# Fitting a nanobody to the helical face of GH18144

How does a binder cover exposed hydrophobic side chains without stranding the charges beside them? That is the problem on GH18144, a Deinococcus protein whose largely helical site mixes aromatic and aliphatic residues with acidic ones.

Target sequence: MTYQREKLWRVAADEPATPEGCATVLRIMRAHGRPMSLSLIVGRAAPMSARLVAACISDLIVMQEEVSINDAELFELERP

Starting nanobody: EVQLVESGGGLVRAGGSLRLSCAASLRTSSSSILAMGWFRQDPGKEREFVAAIRWSDGSTSYPDSVKGRFTISKDNARNAVYLQMNNLKPEDTAVYYCAVLVIDFRRFSIKLYWGQGTQVTVSS

In silico complex, binder last:
């Protein structure tokens, strides 16, 4: 599983974020209510690809300022 | 490990221009840039988003406060971004920080790295 997930990440690194994907990630994080790992978000976002989840997290952090990364590399909502 | 080298700050009169540069050093082939951007911070205030560029397709984003005056661009070969700042105003005075969001395929992790910051001062 880990090897296949890494291979999928390498192949799909150029997939762009979507508004629908970003909204899905936010809903997942709000429902969880605590900081989340990348793996946990990807697992709950199925059938979204891991690449699309990463692209959406990137936009949420850098372009929309809805999400931050803490020192433990977990994702947090800026506005719970 | 990722290192950021920023340059281009300084003192400029209102109405002037500056161009900031930031280069990211990725030490391994297992990592890729997802996005790069610029943030700024006044003493005692929260860090403010200034500009970002998505690495996959070059899409850009800006807040209304700088839209039309600031332009972010990238150089894929150098893993670098540039911020062209035109028609500068005293309220643009701040420390400007480069940021890079990096995915590490072996660790299955995403991490945000920050530069040391470069001072921009706009005098009236």

All structures and effects here come from computation, and none has been measured. Numbering runs sequentially along each chain, without an antibody scheme. Each round makes substitutions in the best nanobody so far, called the parent.

## The three binding loops

What happens when S56D in CDR2 joins L101R, F105A and R106P in CDR3? Ser56 touches target Asp14, Leu101 meets Ser58 and Val62, Phe105 rests on Trp9, and Arg106 has no steady partner. Predicted affinity is lower, and no reliable pose emerges. Like charges near Asp14 or lost hydrophobic cover could each contribute.

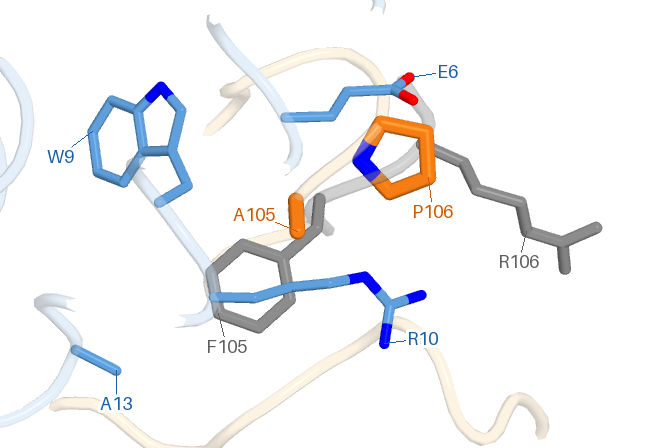
F105A and R106P, overlaid on the parent's pose near target Trp9 and Arg10, with old side chains gray, new ones orange and target residues blue. Only one of the repeated predictions is pictured each time, with dashes for its possible hydrogen bonds; the text goes by what most predictions agree on, which may be fewer bonds.

How do L34I, S56M, S61Y and L112S fare together? Leu34 in CDR1 contacts target Ser58 and Ser56 contacts Asp14, while Ser61 and Leu112 only graze Met63 and Ile69. The variant is predicted to bind more weakly. Its placement is uncertain, so no single cause can be identified.

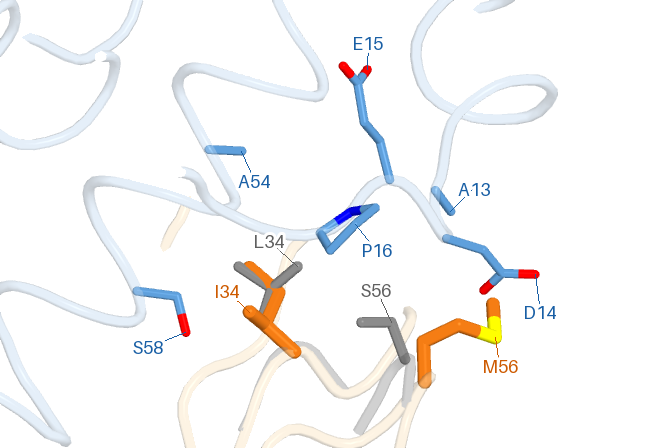
L34I and S56M, overlaid on the parent's pose near target Ser58 and Asp14.

What does removing one carbon with I110V do? Ile110 in CDR3 sits among target Leu38, Ala54, Ile57 and Phe75. Computed binding goes down. The model settles on no clear pose, perhaps because valine underfills this hydrophobic pocket.

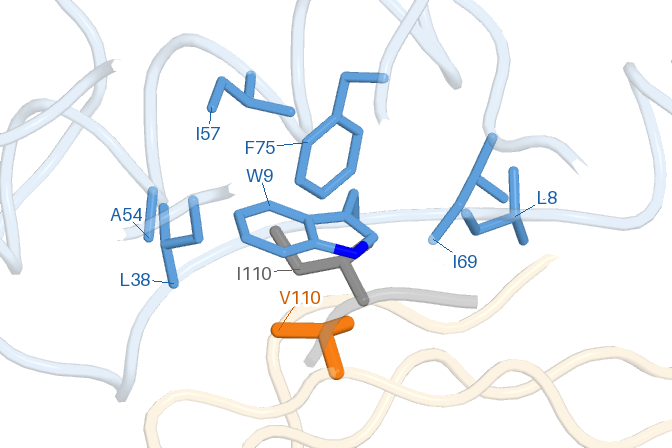
I110V among target Leu38, Ala54, Ile57 and Phe75.

What about A35E, where a CDR1 alanine lies against target Val62? The substitution is computed to be unfavorable, with no dependable pose. A carboxylate here would probably lose water beside the valine and be repelled by target Asp59.

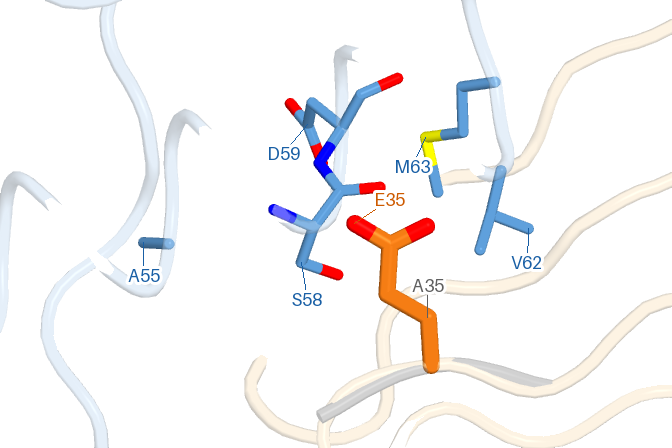
A35E, overlaid on the parent's pose near target Asp59 and Val62.

## Around target Glu73 and Trp9

What follows from S109R, at a CDR3 serine that brushes target Leu38 and Glu73? Predicted affinity is about the same, and the parent stays. Arg109 forms a salt bridge with Glu73, while Phe105 gains target Ala13 and Phe108 gains Ala50. The ion pair may only repay the cost of shedding water.

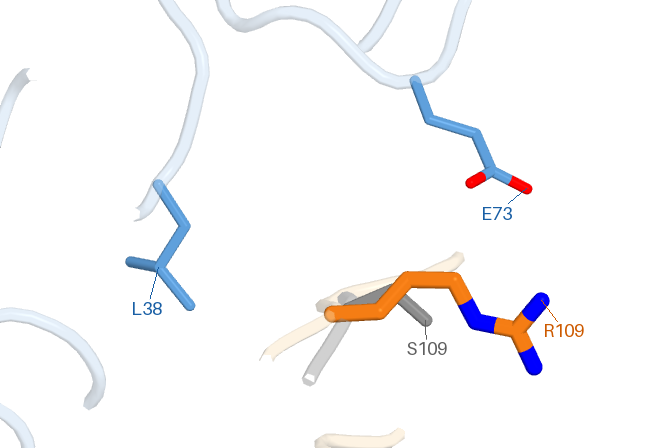
S109R beside target Leu38 and Glu73.

How does F105M affect a position that rests on target Trp9? It is predicted to be tolerated, without displacing the parent. Methionine keeps the contact, suggesting that an aromatic ring is not essential here.

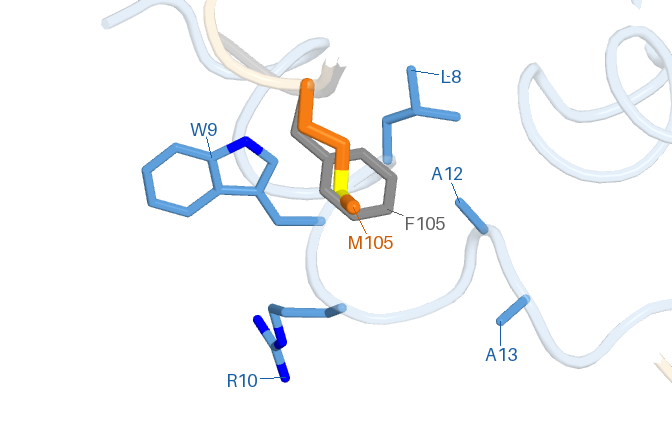
F105M beside target Trp9 and Ala13.

What comes of combining A35Y, F105L, F108S and K111Y? Ala35 touches target Val62, Phe105 touches Trp9, Phe108 spans Arg5, Leu38, Ser39 and Val42, and Lys111 meets Glu73. Computed binding is essentially unchanged, so the parent remains.

Tyr35 reaches target Ser58, Val62 and Met63 and hydrogen-bonds to Asp59, while Leu105 and Tyr111 keep the old partners. Ser108 makes only glancing contact, Ser56 loses Asp14, and Ile110 loses Leu38. Gains and losses may cancel.

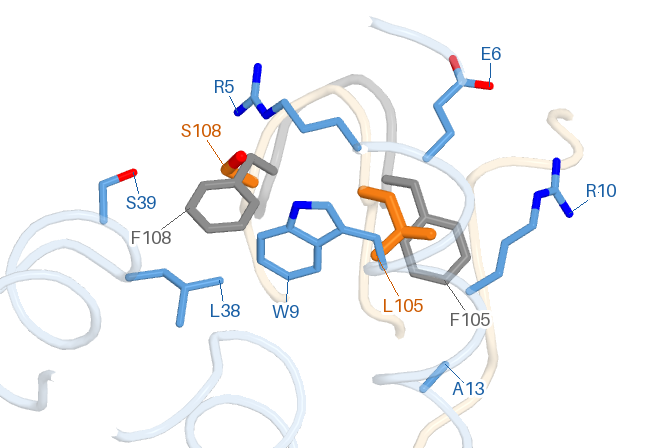
F108S and F105L near target Trp9, Leu38 and Ser39.

And S56L, F105L, S109R and L112W together? Ser56 contacts target Asp14 and Phe105 contacts Trp9, while Ser109 skims Leu38 and Glu73 and Leu112 skims Ile69. This design is predicted to bind more tightly and becomes the parent, carrying all four forward.

Leu56 adds target Pro16, Leu105 retains Trp9, Arg109 pairs with Glu73, and Trp112 covers Ile61 and Val62. Since S109R alone was neutral, the added hydrophobic contact is a plausible cause, though no substitution is isolated.

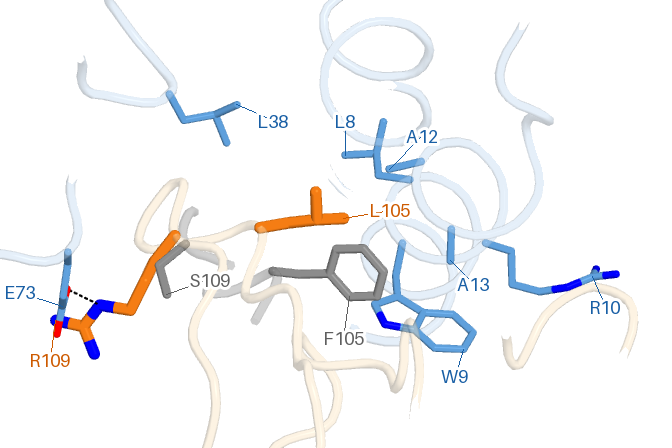
F105L and S109R near target Trp9 and Glu73.

## The helix bearing target Ser58 and Val62

Does isomer shape matter in L101I, where leucine lies against target Ser58? Predicted affinity is far lower, and the pose becomes uncertain. Isoleucine branches closer to the backbone, which may crowd the loop against the helix.

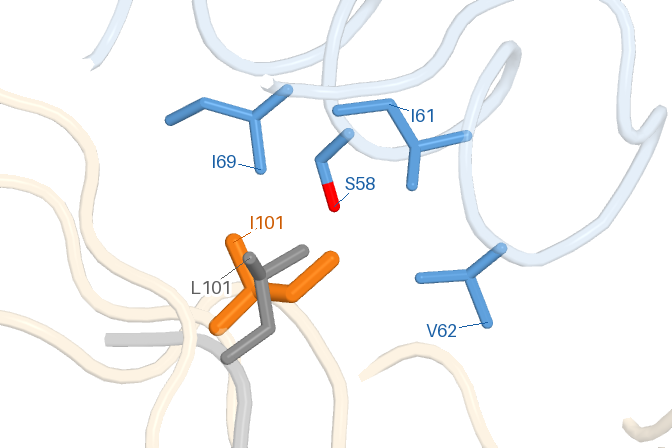
L101I near target Ser58, Ile61 and Val62.

What is the effect of M36S, L56D, K111N and W112I? Met36 has no steady partner, Leu56 covers target Asp14 and Pro16, Lys111 pairs with Glu73, and Trp112 covers Ile61 and Val62. Computed binding goes down sharply, with no convincing pose. Possible causes include an acid facing Asp14, a lost salt bridge and reduced hydrophobic cover.

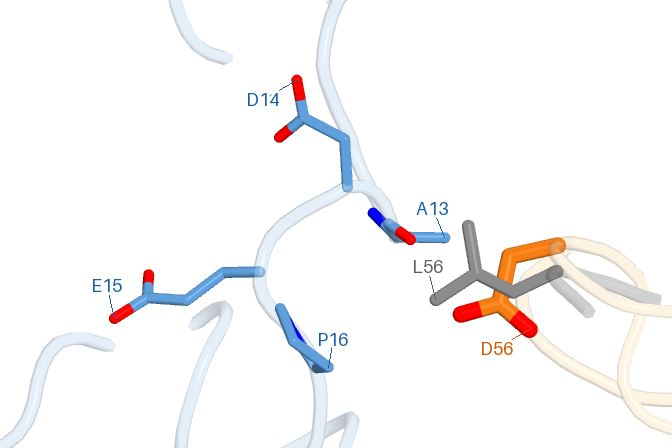
L56D beside target Asp14 and Pro16.

What does W112V do alone, replacing the ring over target Ile61 and Val62? The variant is predicted to bind more weakly and cannot be placed reliably. Valine probably lacks the reach to cover this patch, which supports a role for the tryptophan.

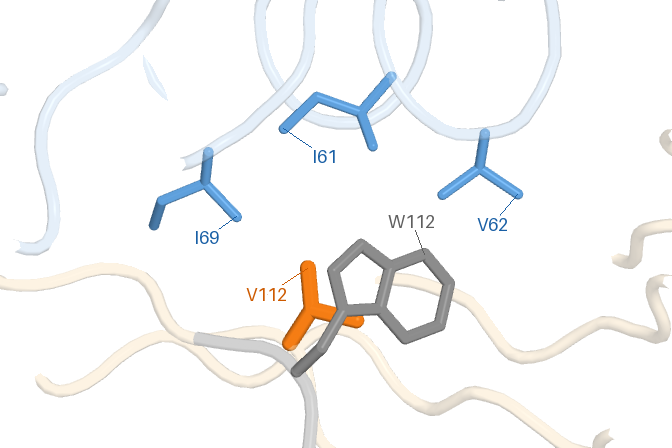
W112V near target Ile61, Val62 and Ile69.

How does the parent respond to S30D, A35G, L105I and I110P? Ser30 has no regular contact, Ala35 meets target Val62, Leu105 meets Trp9, and Ile110 touches Leu38, Ala54 and Phe75. The set is predicted to be severely damaging, leaving no clear pose. Proline could distort CDR3 and vacate the pocket, but the other substitutions may share the blame.

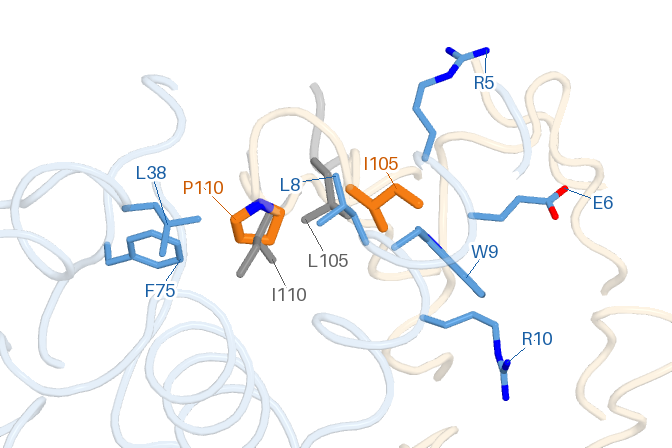
I110P and L105I, overlaid on the parent's pose near target Trp9, Leu38 and Phe75.

How does A35E behave in this parent, where Ala35 still touches target Val62? It is computed to be strongly unfavorable, again without a trustworthy pose. Because tyrosine was accommodated in an earlier combination, charge seems a likelier problem than size.

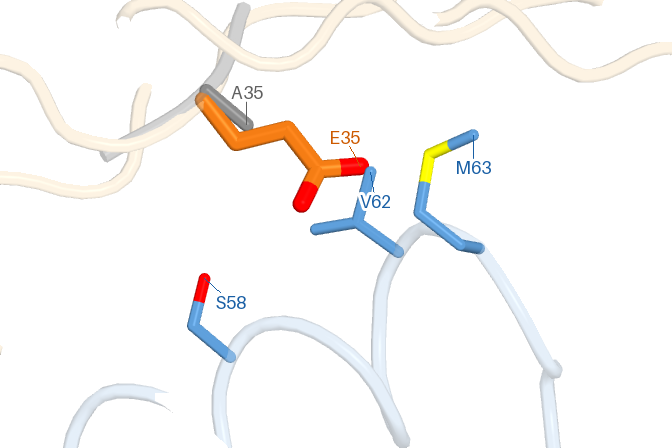
A35E, overlaid on the parent's pose near target Ser58, Val62 and Met63.

## The hydrophobic patch around target Leu38

What does a larger ring do in F108W, given that Phe108 now rests only on target Leu38? Computed binding goes up, and Trp108 passes into the new parent. It spans Leu38, Ser39 and Val42, probably burying more surface. Elsewhere, Ser29 gains a backbone hydrogen bond to target Arg10, and Arg109 lies less closely against Glu73.

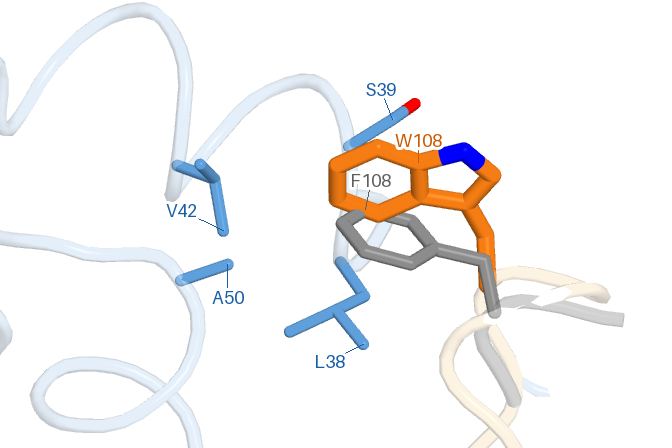
F108W beside target Leu38, Ser39 and Val42.

What about moving a branch with I110L, among target Leu38, Ala54, Ile57 and Phe75? Predicted affinity is much higher, and this variant becomes the parent. Leu110 keeps only Ile57 and Phe75, and the Ser29 hydrogen bond disappears. However, Ile103 now meets target Ala54, Arg54 settles against Asp59, and framework Phe49 reaches Glu65. Leucine's shape may let the whole nanobody seat better.

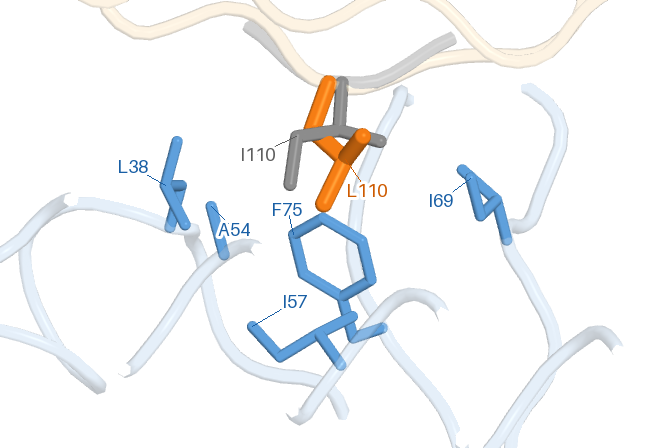
I110L among target Leu38, Ala54, Ile57 and Phe75.

## Loop residues facing target Trp9, Ser58 and Asp59

What results from D104L, at a CDR3 aspartate with no steady target contact? The variant is predicted to bind far more weakly and has no settled pose. The contacts do not explain this, although the aspartate may support the loop's shape or favor facing water.

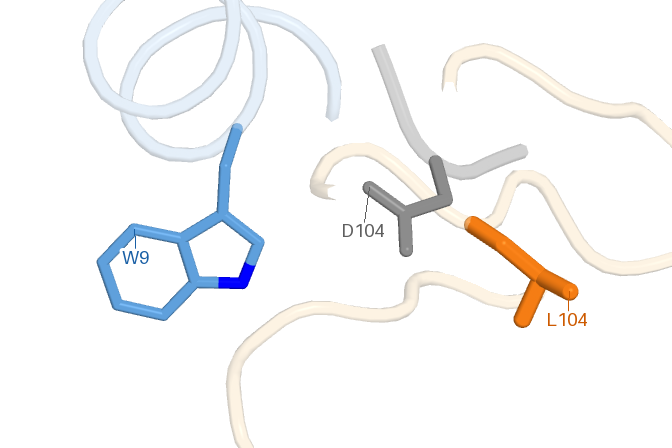
D104L near target Trp9.

How do L34N, A35Q, S59N and L101D fare? Leu34 and Leu101 lie against target Ser58, Ala35 touches Val62, and Ser59 grazes Met63. Predicted affinity is much lower, with the placement unresolved. Putting several polar groups against this helix probably costs hydration without supplying good partners.

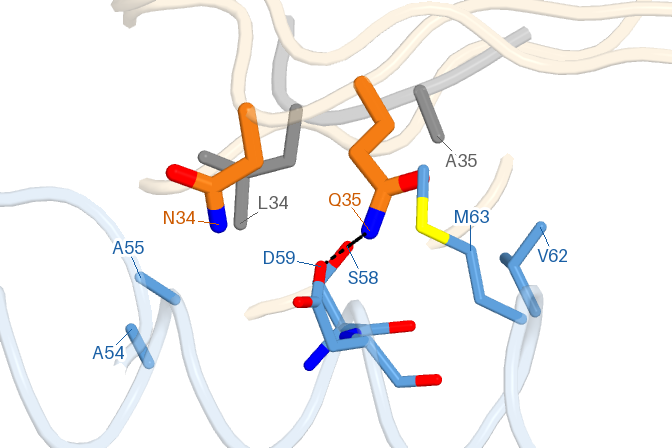
A35Q and L34N near target Ser58, Asp59 and Val62.

What does L105Y change, where leucine now contacts target Trp9, Ala50 and Arg51? Computed binding goes down. Tyr105 keeps Trp9 and Arg51 but loses Ala50, and the binder's Arg106 leaves Trp9. Phenylalanine served in the starting design, so the hydroxyl or a poorer fit in this parent may be responsible.

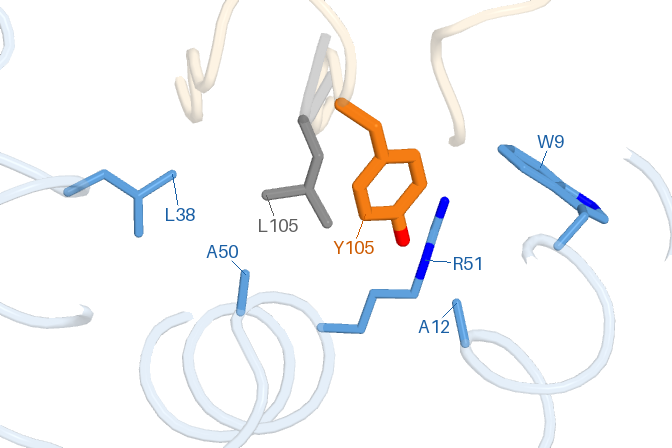
L105Y among target Trp9, Ala50 and Arg51.

What happens with R54H, S59N, T60G and R109Q? Arg54 touches target Met63 and pairs with Asp59, Arg109 pairs with Glu73, and Ser59 and Thr60 brush Met63. The combination is computed to be unfavorable.

All four new residues make only light contact, and Phe49 loses target Glu65, although Leu110 gains Ala54. Losing both salt bridges is the likely cost, but their shares cannot be separated.

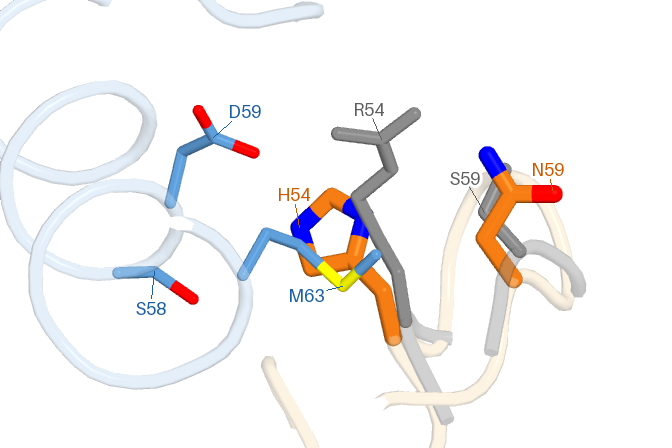
R54H and S59N near target Ser58, Asp59 and Met63.

## What this target wants

The best design carries S56L, F105L, F108W, S109R, I110L and L112W. It is predicted to bind far more tightly than the starting nanobody, with a confidently modelled interface.

Final nanobody: EVQLVESGGGLVRAGGSLRLSCAASLRTSSSSILAMGWFRQDPGKEREFVAAIRWLDGSTSYPDSVKGRFTISKDNARNAVYLQMNNLKPEDTAVYYCAVLVIDLRRWRLKWYWGQGTQVTVSS

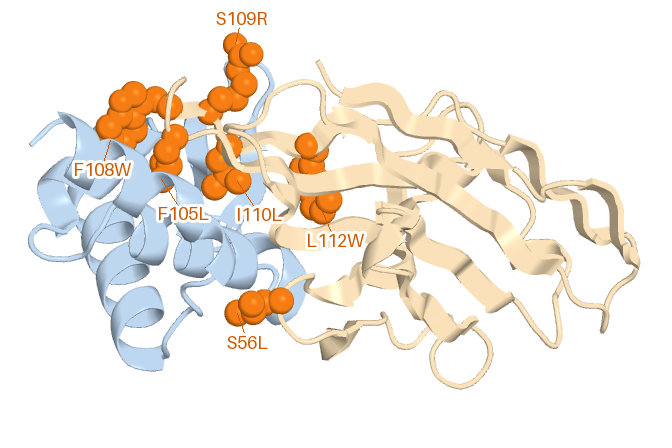
The final complex, with the target pale blue, the binder pale orange and side chains that differ from the start as orange spheres.

The predictions favor a hydrophobic CDR3 with carefully matched shapes. The clearest preferences are Leu110 against target Ile57 and Phe75, Trp108 over Leu38, Ser39 and Val42, Trp112 over Ile61 and Val62, and Leu101 against Ser58. Position 105 suits a nonpolar side chain beside target Trp9.

Around this core, they favor keeping Leu34 and Ala35 against the target helix, Leu56 by Pro16, Arg54 opposite Asp59, and Arg109 and Lys111 opposite Glu73. Apart from Ala35, support for these comes from combined substitutions and is less certain.

They argue against glutamate at 35, valine at 110 or 112, isoleucine at 101, tyrosine at 105 and probably aspartate at 56. They also favor retaining Asp104, even though it has no steady partner on the target.